Designing an antibody Fv against a ferredoxin-type protein

The target is a 4Fe-4S ferredoxin-type domain-containing protein from Bacillota.

Target sequence, its residues unprefixed below: MYVTKINKELCKRCGICVQFCPQGVFIRDEEGYPVVKEQEKCTGCLSCFYYCPDFAVEVKKHDEGKNKKDDGREK

Starting Fv, numbered sequentially along the heavy (H:) and light (L:) chains: VH: QVQLVQSGAEVKKPGASVKVSCKASGYTFTDYFIHWVRQAPGQGLEWMGTIVPESGYTNYAQKFQGRVSMTRDTSTSTVYMELSSLRYEDTAVYYCARDVARRRRRGRRRVLVLGAYWGQGTLVTVSS VL: QSVLTQPASVSGSPGQSITISCTGTSSDIGNDLFLSWYQQHPGKAPKLMIYEVSKRPSGVSSRFSGSKSGNTASLTISGLQAEDEADYYCFSIYNPGNHVFGGGTKLTVL

Predicted structure:
Amino acid sequence: MYVTKINKELCKRCGICVQFCPQGVFIRDEEGYPVVKEQEKCTGCLSCFYYCPDFAVEVKKHDEGKNKKDDGREK
Amino acid sequence: QVQLVQSGAEVKKPGASVKVSCKASGYTFTDYFIHWVRQAPGQGLEWMGTIVPESGYTNYAQKFQGRVSMTRDTSTSTVYMELSSLRYEDTAVYYCARDVARRRRRGRRRVLVLGAYWGQGTLVTVSS
Amino acid sequence: QSVLTQPASVSGSPGQSITISCTGTSSDIGNDLFLSWYQQHPGKAPKLMIYEVSKRPSGVSSRFSGSKSGNTASLTISGLQAEDEADYYCFSIYNPGNHVFGGGTKLTVL
């Protein structure tokens, strides 16, 4: 299972991660920030991570209690 | 001095595969994305896909999904694009291009734009 | 399928201003952060002229400007010169699998 997180201090609310998620994991809130709506649909494709111009997106593989970052998937 | 030097022209038969190389120099290879763009004779530019050399992450145009493969060798600062099941309409000049994106350092923003630096192009001709 | 529509050709005289349009399909032209323009002379690789709607890379003449209104981007070339005769492509990204060039516009300088 993958878990996605948004760093609101870095995020500029461009909407790219919402638009680019093929599984519809995110929606925008009333301030324009991405919010995780459908976390269970995340496949770990990393599009949101790589295309975020502000590096505000983390993607972690949640595997038996391990949450570690890596260079492409925040493990 | 940033350079992208591509492998030489190729002639292939329909149904074959072609593998084009793009050797990068003059910058930190793993800091920037590489795109592949082709242009059929007398036609416009067509994006084929993107590779992130640091991780090997790839993202392909839907049209080529299933017959394109992009890889890299970080030890030689080289990316490769392989196109299989070649058809006559795959005759084109194939370009690699570096974007302007970089890893964030001290608030610098990634810019994901087909780049200021292009390879010289590789003509691939598909004929019987 | 996402498409960026450009006129097949435009023409102008030396010293004039010309505008090349690029119109997206449906609701928008993609995200402003990816909206760019390329110049290509015959037999040469493309050259990036404009990125992020209106920004010029170092070394690109201030005669080239970009703008966007609604679903249409525009490349404007002022003080047209013979060397501006080339093909021009707009570009945008709708999603990771859909990076799109416009069909291209041949600019002729008369």

All structures and binding effects described here come from prediction, not measurement.

1. The first variant, L:F34→H/L:Y94→W, is predicted to bind far less well than the starting design, which remains the template. In that design, L:F34 rests against target I16 and F20, and the L:Y94 backbone hydrogen-bonds to Q19. The variant has no reliable pose, so its contacts are unknown. A polar histidine may suit this greasy patch poorly, but the bulky tryptophan could also be responsible.

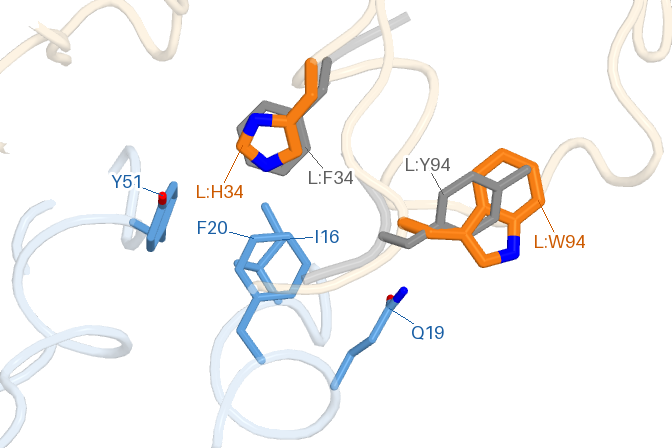
L:F34→H/L:Y94→W near target I16, Q19, F20 and Y51, with old side chains gray, new ones orange and target residues blue. Dashes in these pictures mark polar contacts in a single prediction; the description keeps to bonds found in a majority of the models.

2. It seems from the prediction that H:R103→A/L:F34→L is favorable to binding. Leucine keeps the phenylalanine's hydrophobic contacts with I16 and F20, so an aromatic ring appears unnecessary there. H:103 only grazes F55 as either arginine or alanine, while neighboring H:R104 loosens its hold on that ring. These contacts don't explain the gain. Both swaps enter the template.

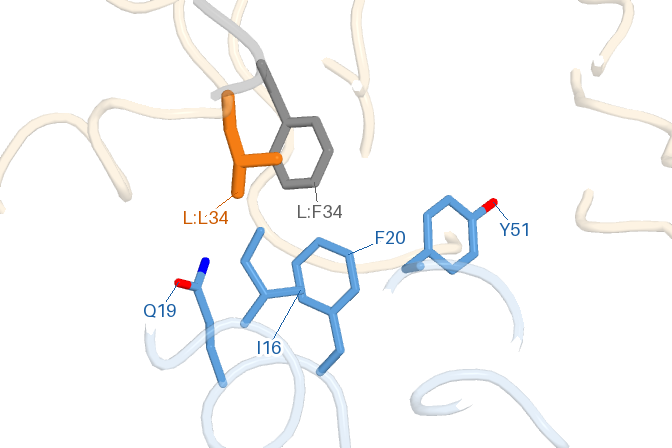
L:F34→L beside target I16, Q19, F20 and Y51.

3. With H:R102→K/L:P96→D applied, predicted binding is sharply reduced, and no dependable pose emerges. H:R102 only skims F49 and F55, and lysine preserves its charge. L:P96, in CDR-L3, nestles against F20, S47 and Y51. Putting a carboxylate among those rings is the likelier problem, since burying a charge costs it its surrounding water.

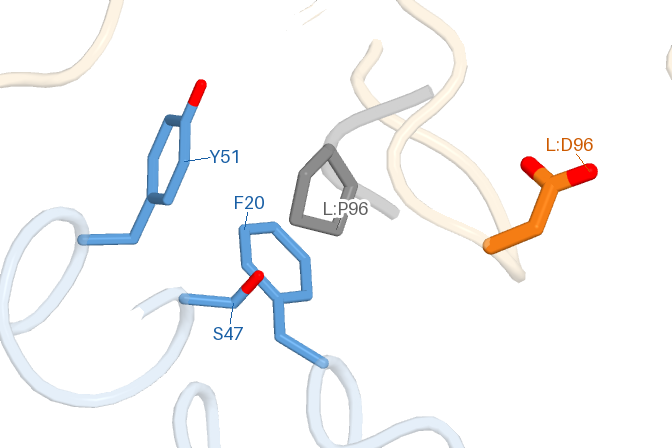
L:P96→D near target F20, S47 and Y51, with the variant laid onto the template's pose.

4. Think of H:Y57→V/L:P96→Q as a major downgrade to predicted binding. H:Y57, in CDR-H2, lies against L46 and Y50 and hydrogen-bonds to S47 and the C45 backbone, whereas the short valine only brushes C45. Glutamine at L:96 meets P22 instead of the proline's partners. The pose moves, and L:Y94 loses its bond to Q19. Either swap could be what unseats the binder.

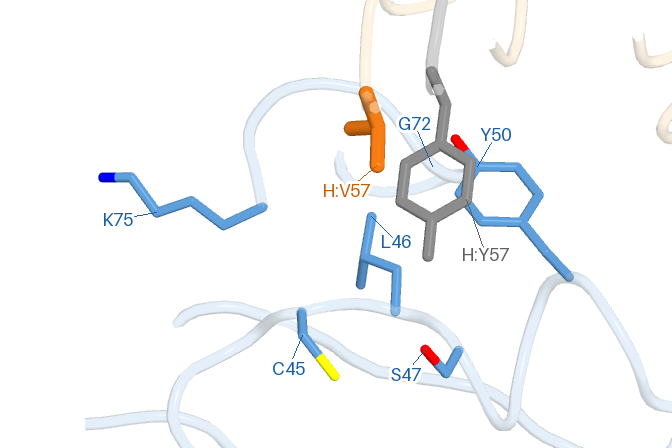
H:Y57→V with target C45, L46, S47, Y50, G72 and K75.

5. In terms of modelled binding, H:Y57→P/H:R109→G is a long step backward from the template. Proline makes no lasting target contact in place of the tyrosine. In CDR-H3, H:R109 leans on P53 and D54 and forms a salt bridge with the latter, but glycine hardly reaches either. Losing both an aromatic surface and a charge pair plausibly explains the drop.

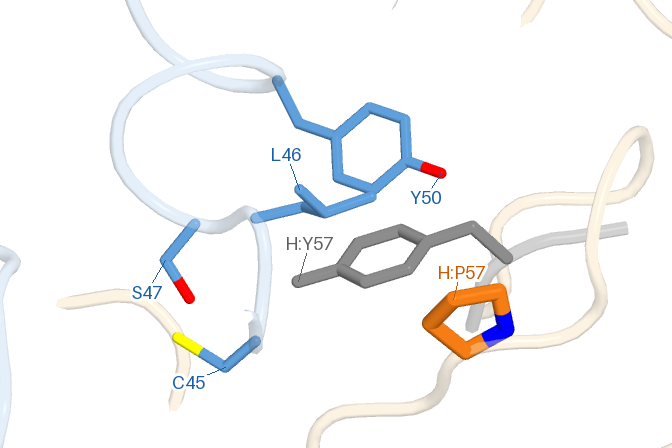
H:Y57→P near target C45, L46, S47 and Y50.

6. Prediction places L:Y94→R/L:P96→A about level with the template, and neither swap is kept. Arginine retains the hydrogen bond to Q19, which uses the binder's backbone and so needs no particular side chain. Alanine keeps only the proline's Y51 contact, but L:N95 now meets F20 and L:H99 meets Y51, perhaps compensating. A small nonpolar residue seems acceptable at L:96.

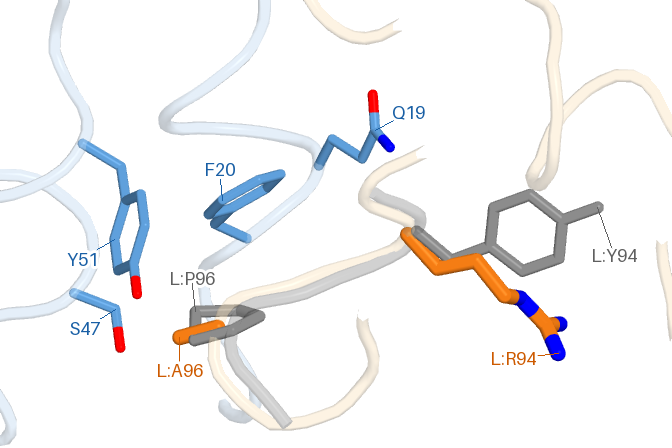
L:Y94→R/L:P96→A beside target Q19, F20, S47 and Y51.

7. It seems that H:L112→V/L:L33→W is strongly unfavorable to predicted binding, leaving the model unable to settle on a pose. In the template, H:L112 presses against Y51, and L:L33 covers C14 and I16. Both replacements are hydrophobic, so shape is the probable issue: valine may fall short, or tryptophan may crowd its site.

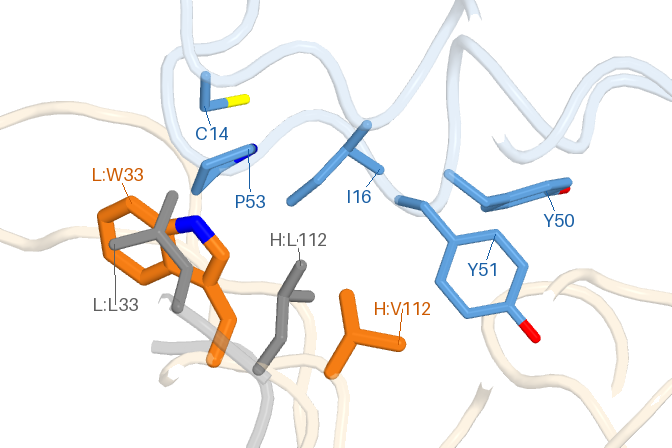
H:L112→V/L:L33→W near target C14, I16, Y50, Y51 and P53.

8. With H:T50→L/H:Y57→W applied, computed binding is enhanced. Tryptophan keeps the hydrogen bond to the C45 backbone and spreads across L46, S47 and Y50, giving up the tyrosine's bond to S47. Its broader ring may cover this helical surface better. H:50 stays at the edge of Y51, though its swap could contribute too. Elsewhere, H:R110 gains contact with the side of Y50, and L:H99 hydrogen-bonds to and rests against Y51 as H:F33 and L:P96 leave it. This variant becomes the template.

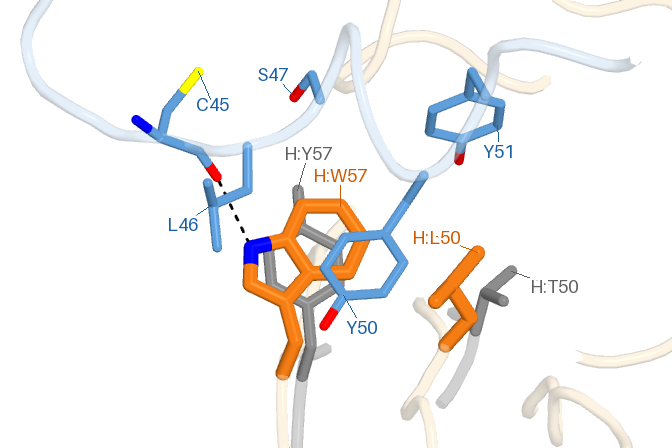
H:T50→L/H:Y57→W beside target C45, L46, S47, Y50 and Y51.

9. Think of H:R104→N/L:H99→L as a predicted downgrade. H:104 is marginal to F55 before and after. Leucine at L:99 cannot make the histidine's hydrogen bond to Y51 and sits against F20 instead. H:L50 and H:N59 close in on Y51, and L:N31 bonds to Q19, but L:Y94 lets go of Q19 and L:P96 of S47. The tyrosine may need a polar partner more than extra hydrophobic cover.

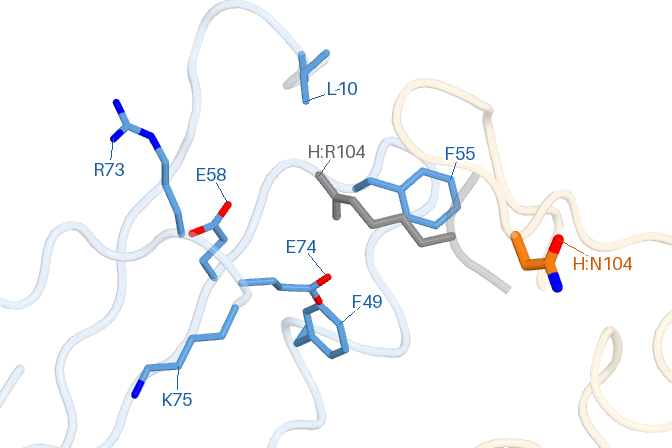
H:R104→N with target L10, F49, F55, E58, R73, E74 and K75.

10. In terms of expected binding, H:R108→F/H:R110→Y falls far behind the template and yields no trustworthy pose. H:R108 only grazes F55, but H:R110 is deeply engaged. It hydrogen-bonds to the backbones of F49, Y50 and C52, lies against Y50, P53 and F55, and pairs its own backbone with that of P53. Arginine suits the end of a helix, where carbonyls lack partners, and tyrosine probably cannot reproduce that network.

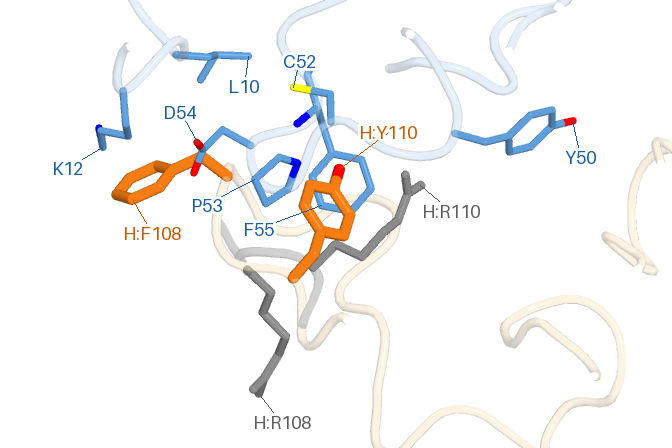
H:R108→F/H:R110→Y near target L10, K12, Y50, C52, P53, D54 and F55, with the variant laid onto the template's pose.

11. Modelling puts H:L50→F/H:R110→G far below the template. Glycine preserves the backbone pairing with P53 but none of the arginine's other contacts. Phenylalanine, like the leucine before it, scarcely reaches Y51. H:W57 adds packing against C45, while H:N59 loses its hydrogen bond to Y51. The missing arginine side chain looks like the main cost, although the phenylalanine may add to it.

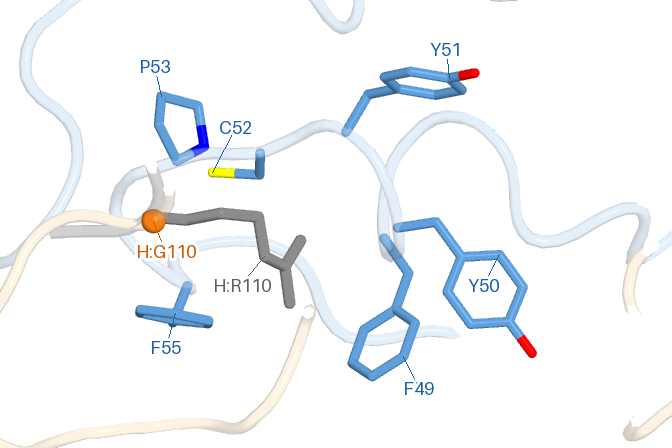
H:R110→G beside target F49, Y50, Y51, C52, P53 and F55.

12. It seems that H:R110→M/L:Y94→F is unfavorable to predicted binding. L:F94 keeps the backbone bond to Q19. Methionine retains the backbone pairing with P53 and lies against P53 and F55, but loses the Y50 contact and the bonds to the F49, Y50 and C52 backbones. The drop is milder than in the glycine variant, suggesting that both arginine's long stem and its polar tip matter.

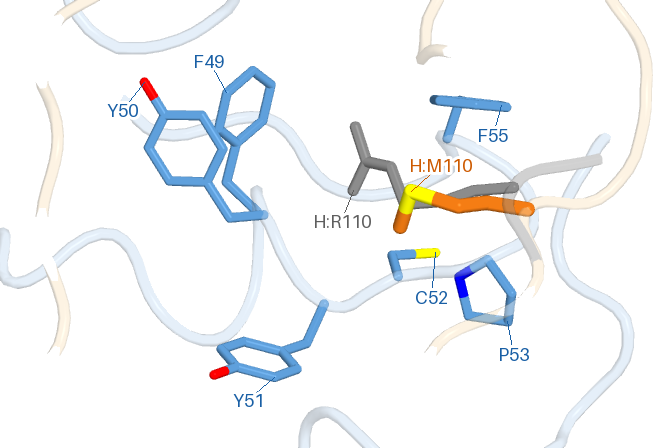
H:R110→M beside target F49, Y50, Y51, C52, P53 and F55.

13. With H:F33→L/L:N31→S applied, binding is expected to weaken. H:F33, in CDR-H1, rests against Y50, whereas leucine finds no consistent partner. L:N31, in CDR-L1, hydrogen-bonds to the C14 backbone and sits against I16, but serine only brushes I16. L:P96 regains Y51, apparently too little to offset the shorter reach of both new side chains.

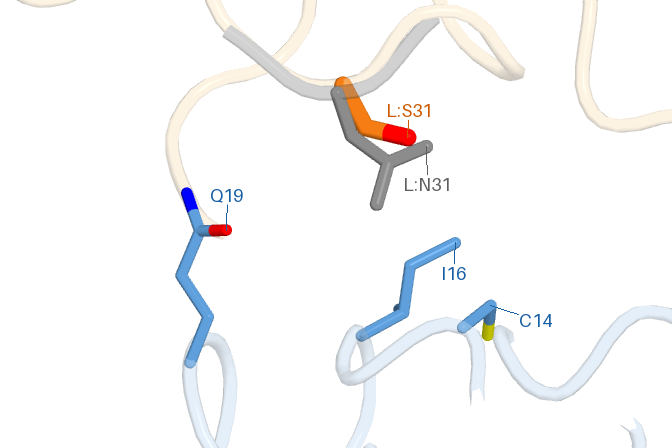
L:N31→S near target C14, I16 and Q19.

14. Think of H:L50→P/H:R110→Y as a severe downgrade in modelled binding. Proline stays peripheral to Y51 and may strain the strand it sits in. Tyrosine holds none of the arginine's contacts, and the binder changes position. H:R109 takes over F55 and the backbone bonds to F49 and C52, abandoning its salt bridge with D54. L:P96 also loses S47, and L:H99 its bond to Y51. That a neighboring arginine moves in suggests how well this site suits that side chain.

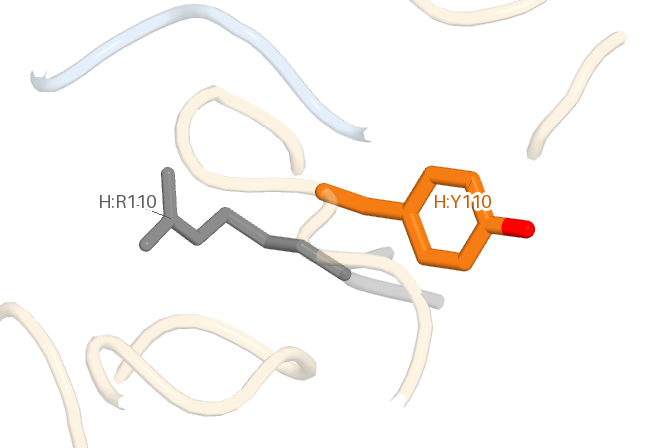
H:R110→Y with the template laid onto the variant's pose, where no target residue is close enough to be drawn.

15. In terms of predicted binding, H:W57→Y/H:R104→S is a step backward. H:104 remains at the fringe of F55. The restored tyrosine keeps only Y50, losing the tryptophan's contacts with C45, L46 and S47. H:R110 no longer lies against Y50, while L:P96 picks up Y51. This fits a preference for tryptophan, although tyrosine reached further in an earlier template and the serine's effect cannot be separated out.

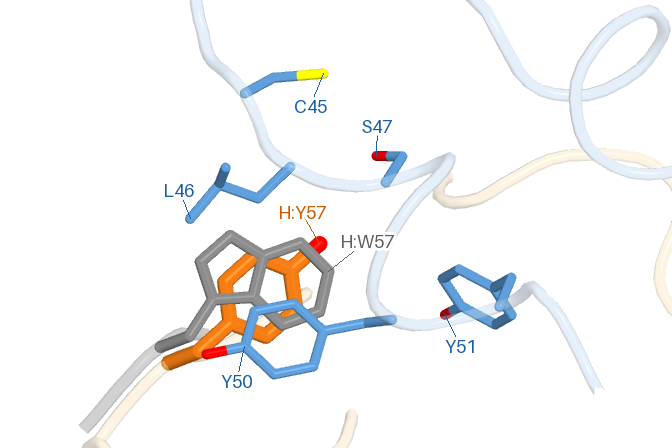
H:W57→Y beside target C45, L46, S47, Y50 and Y51.

The best design is variant 8, which carries H:T50→L/H:Y57→W/H:R103→A/L:F34→L. It is predicted to bind far better than the starting Fv, with moderate confidence in the modelled interface.

Final sequences: VH: QVQLVQSGAEVKKPGASVKVSCKASGYTFTDYFIHWVRQAPGQGLEWMGLIVPESGWTNYAQKFQGRVSMTRDTSTSTVYMELSSLRYEDTAVYYCARDVARARRRGRRRVLVLGAYWGQGTLVTVSS VL: QSVLTQPASVSGSPGQSITISCTGTSSDIGNDLLLSWYQQHPGKAPKLMIYEVSKRPSGVSSRFSGSKSGNTASLTISGLQAEDEADYYCFSIYNPGNHVFGGGTKLTVL

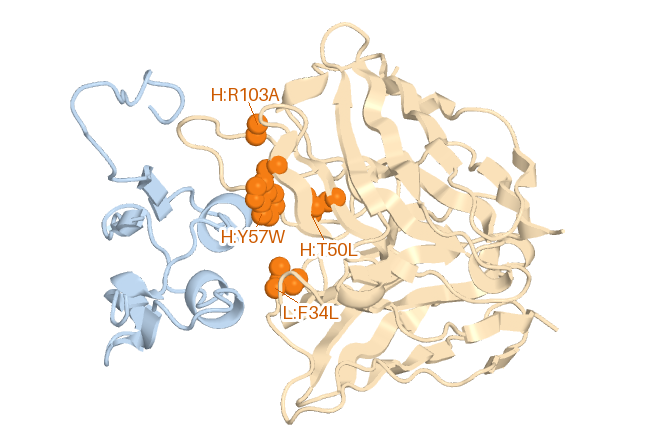
The whole final complex, with the target pale blue, the binder pale orange and side chains that differ from the start as orange spheres.

So what does this target want? Every swap came paired, so preferences at single positions are inferences. Around target C45 to Y51, the predictions favor aromatic cover: tryptophan at H:57 and phenylalanine at H:33, supported by H:V52 and H:L112. They also favor hydrogen-bonding partners for the target's tyrosines, with H:S55 serving Y50, and H:N59 and L:H99 serving Y51. Just past that helix, they favor arginine at H:110 for the exposed backbone and at H:109 for the charge of D54.

Across C14, I16 and F20, the predictions favor medium-sized hydrophobic residues such as L:L33, L:L34 and L:I93, with L:N31 reaching the C14 backbone. L:96 does best small and nonpolar, while L:94 binds through its backbone and can accept arginine. They argue against replacing H:R110, shrinking H:57, enlarging L:33, or putting polar or charged side chains at L:34 and L:96.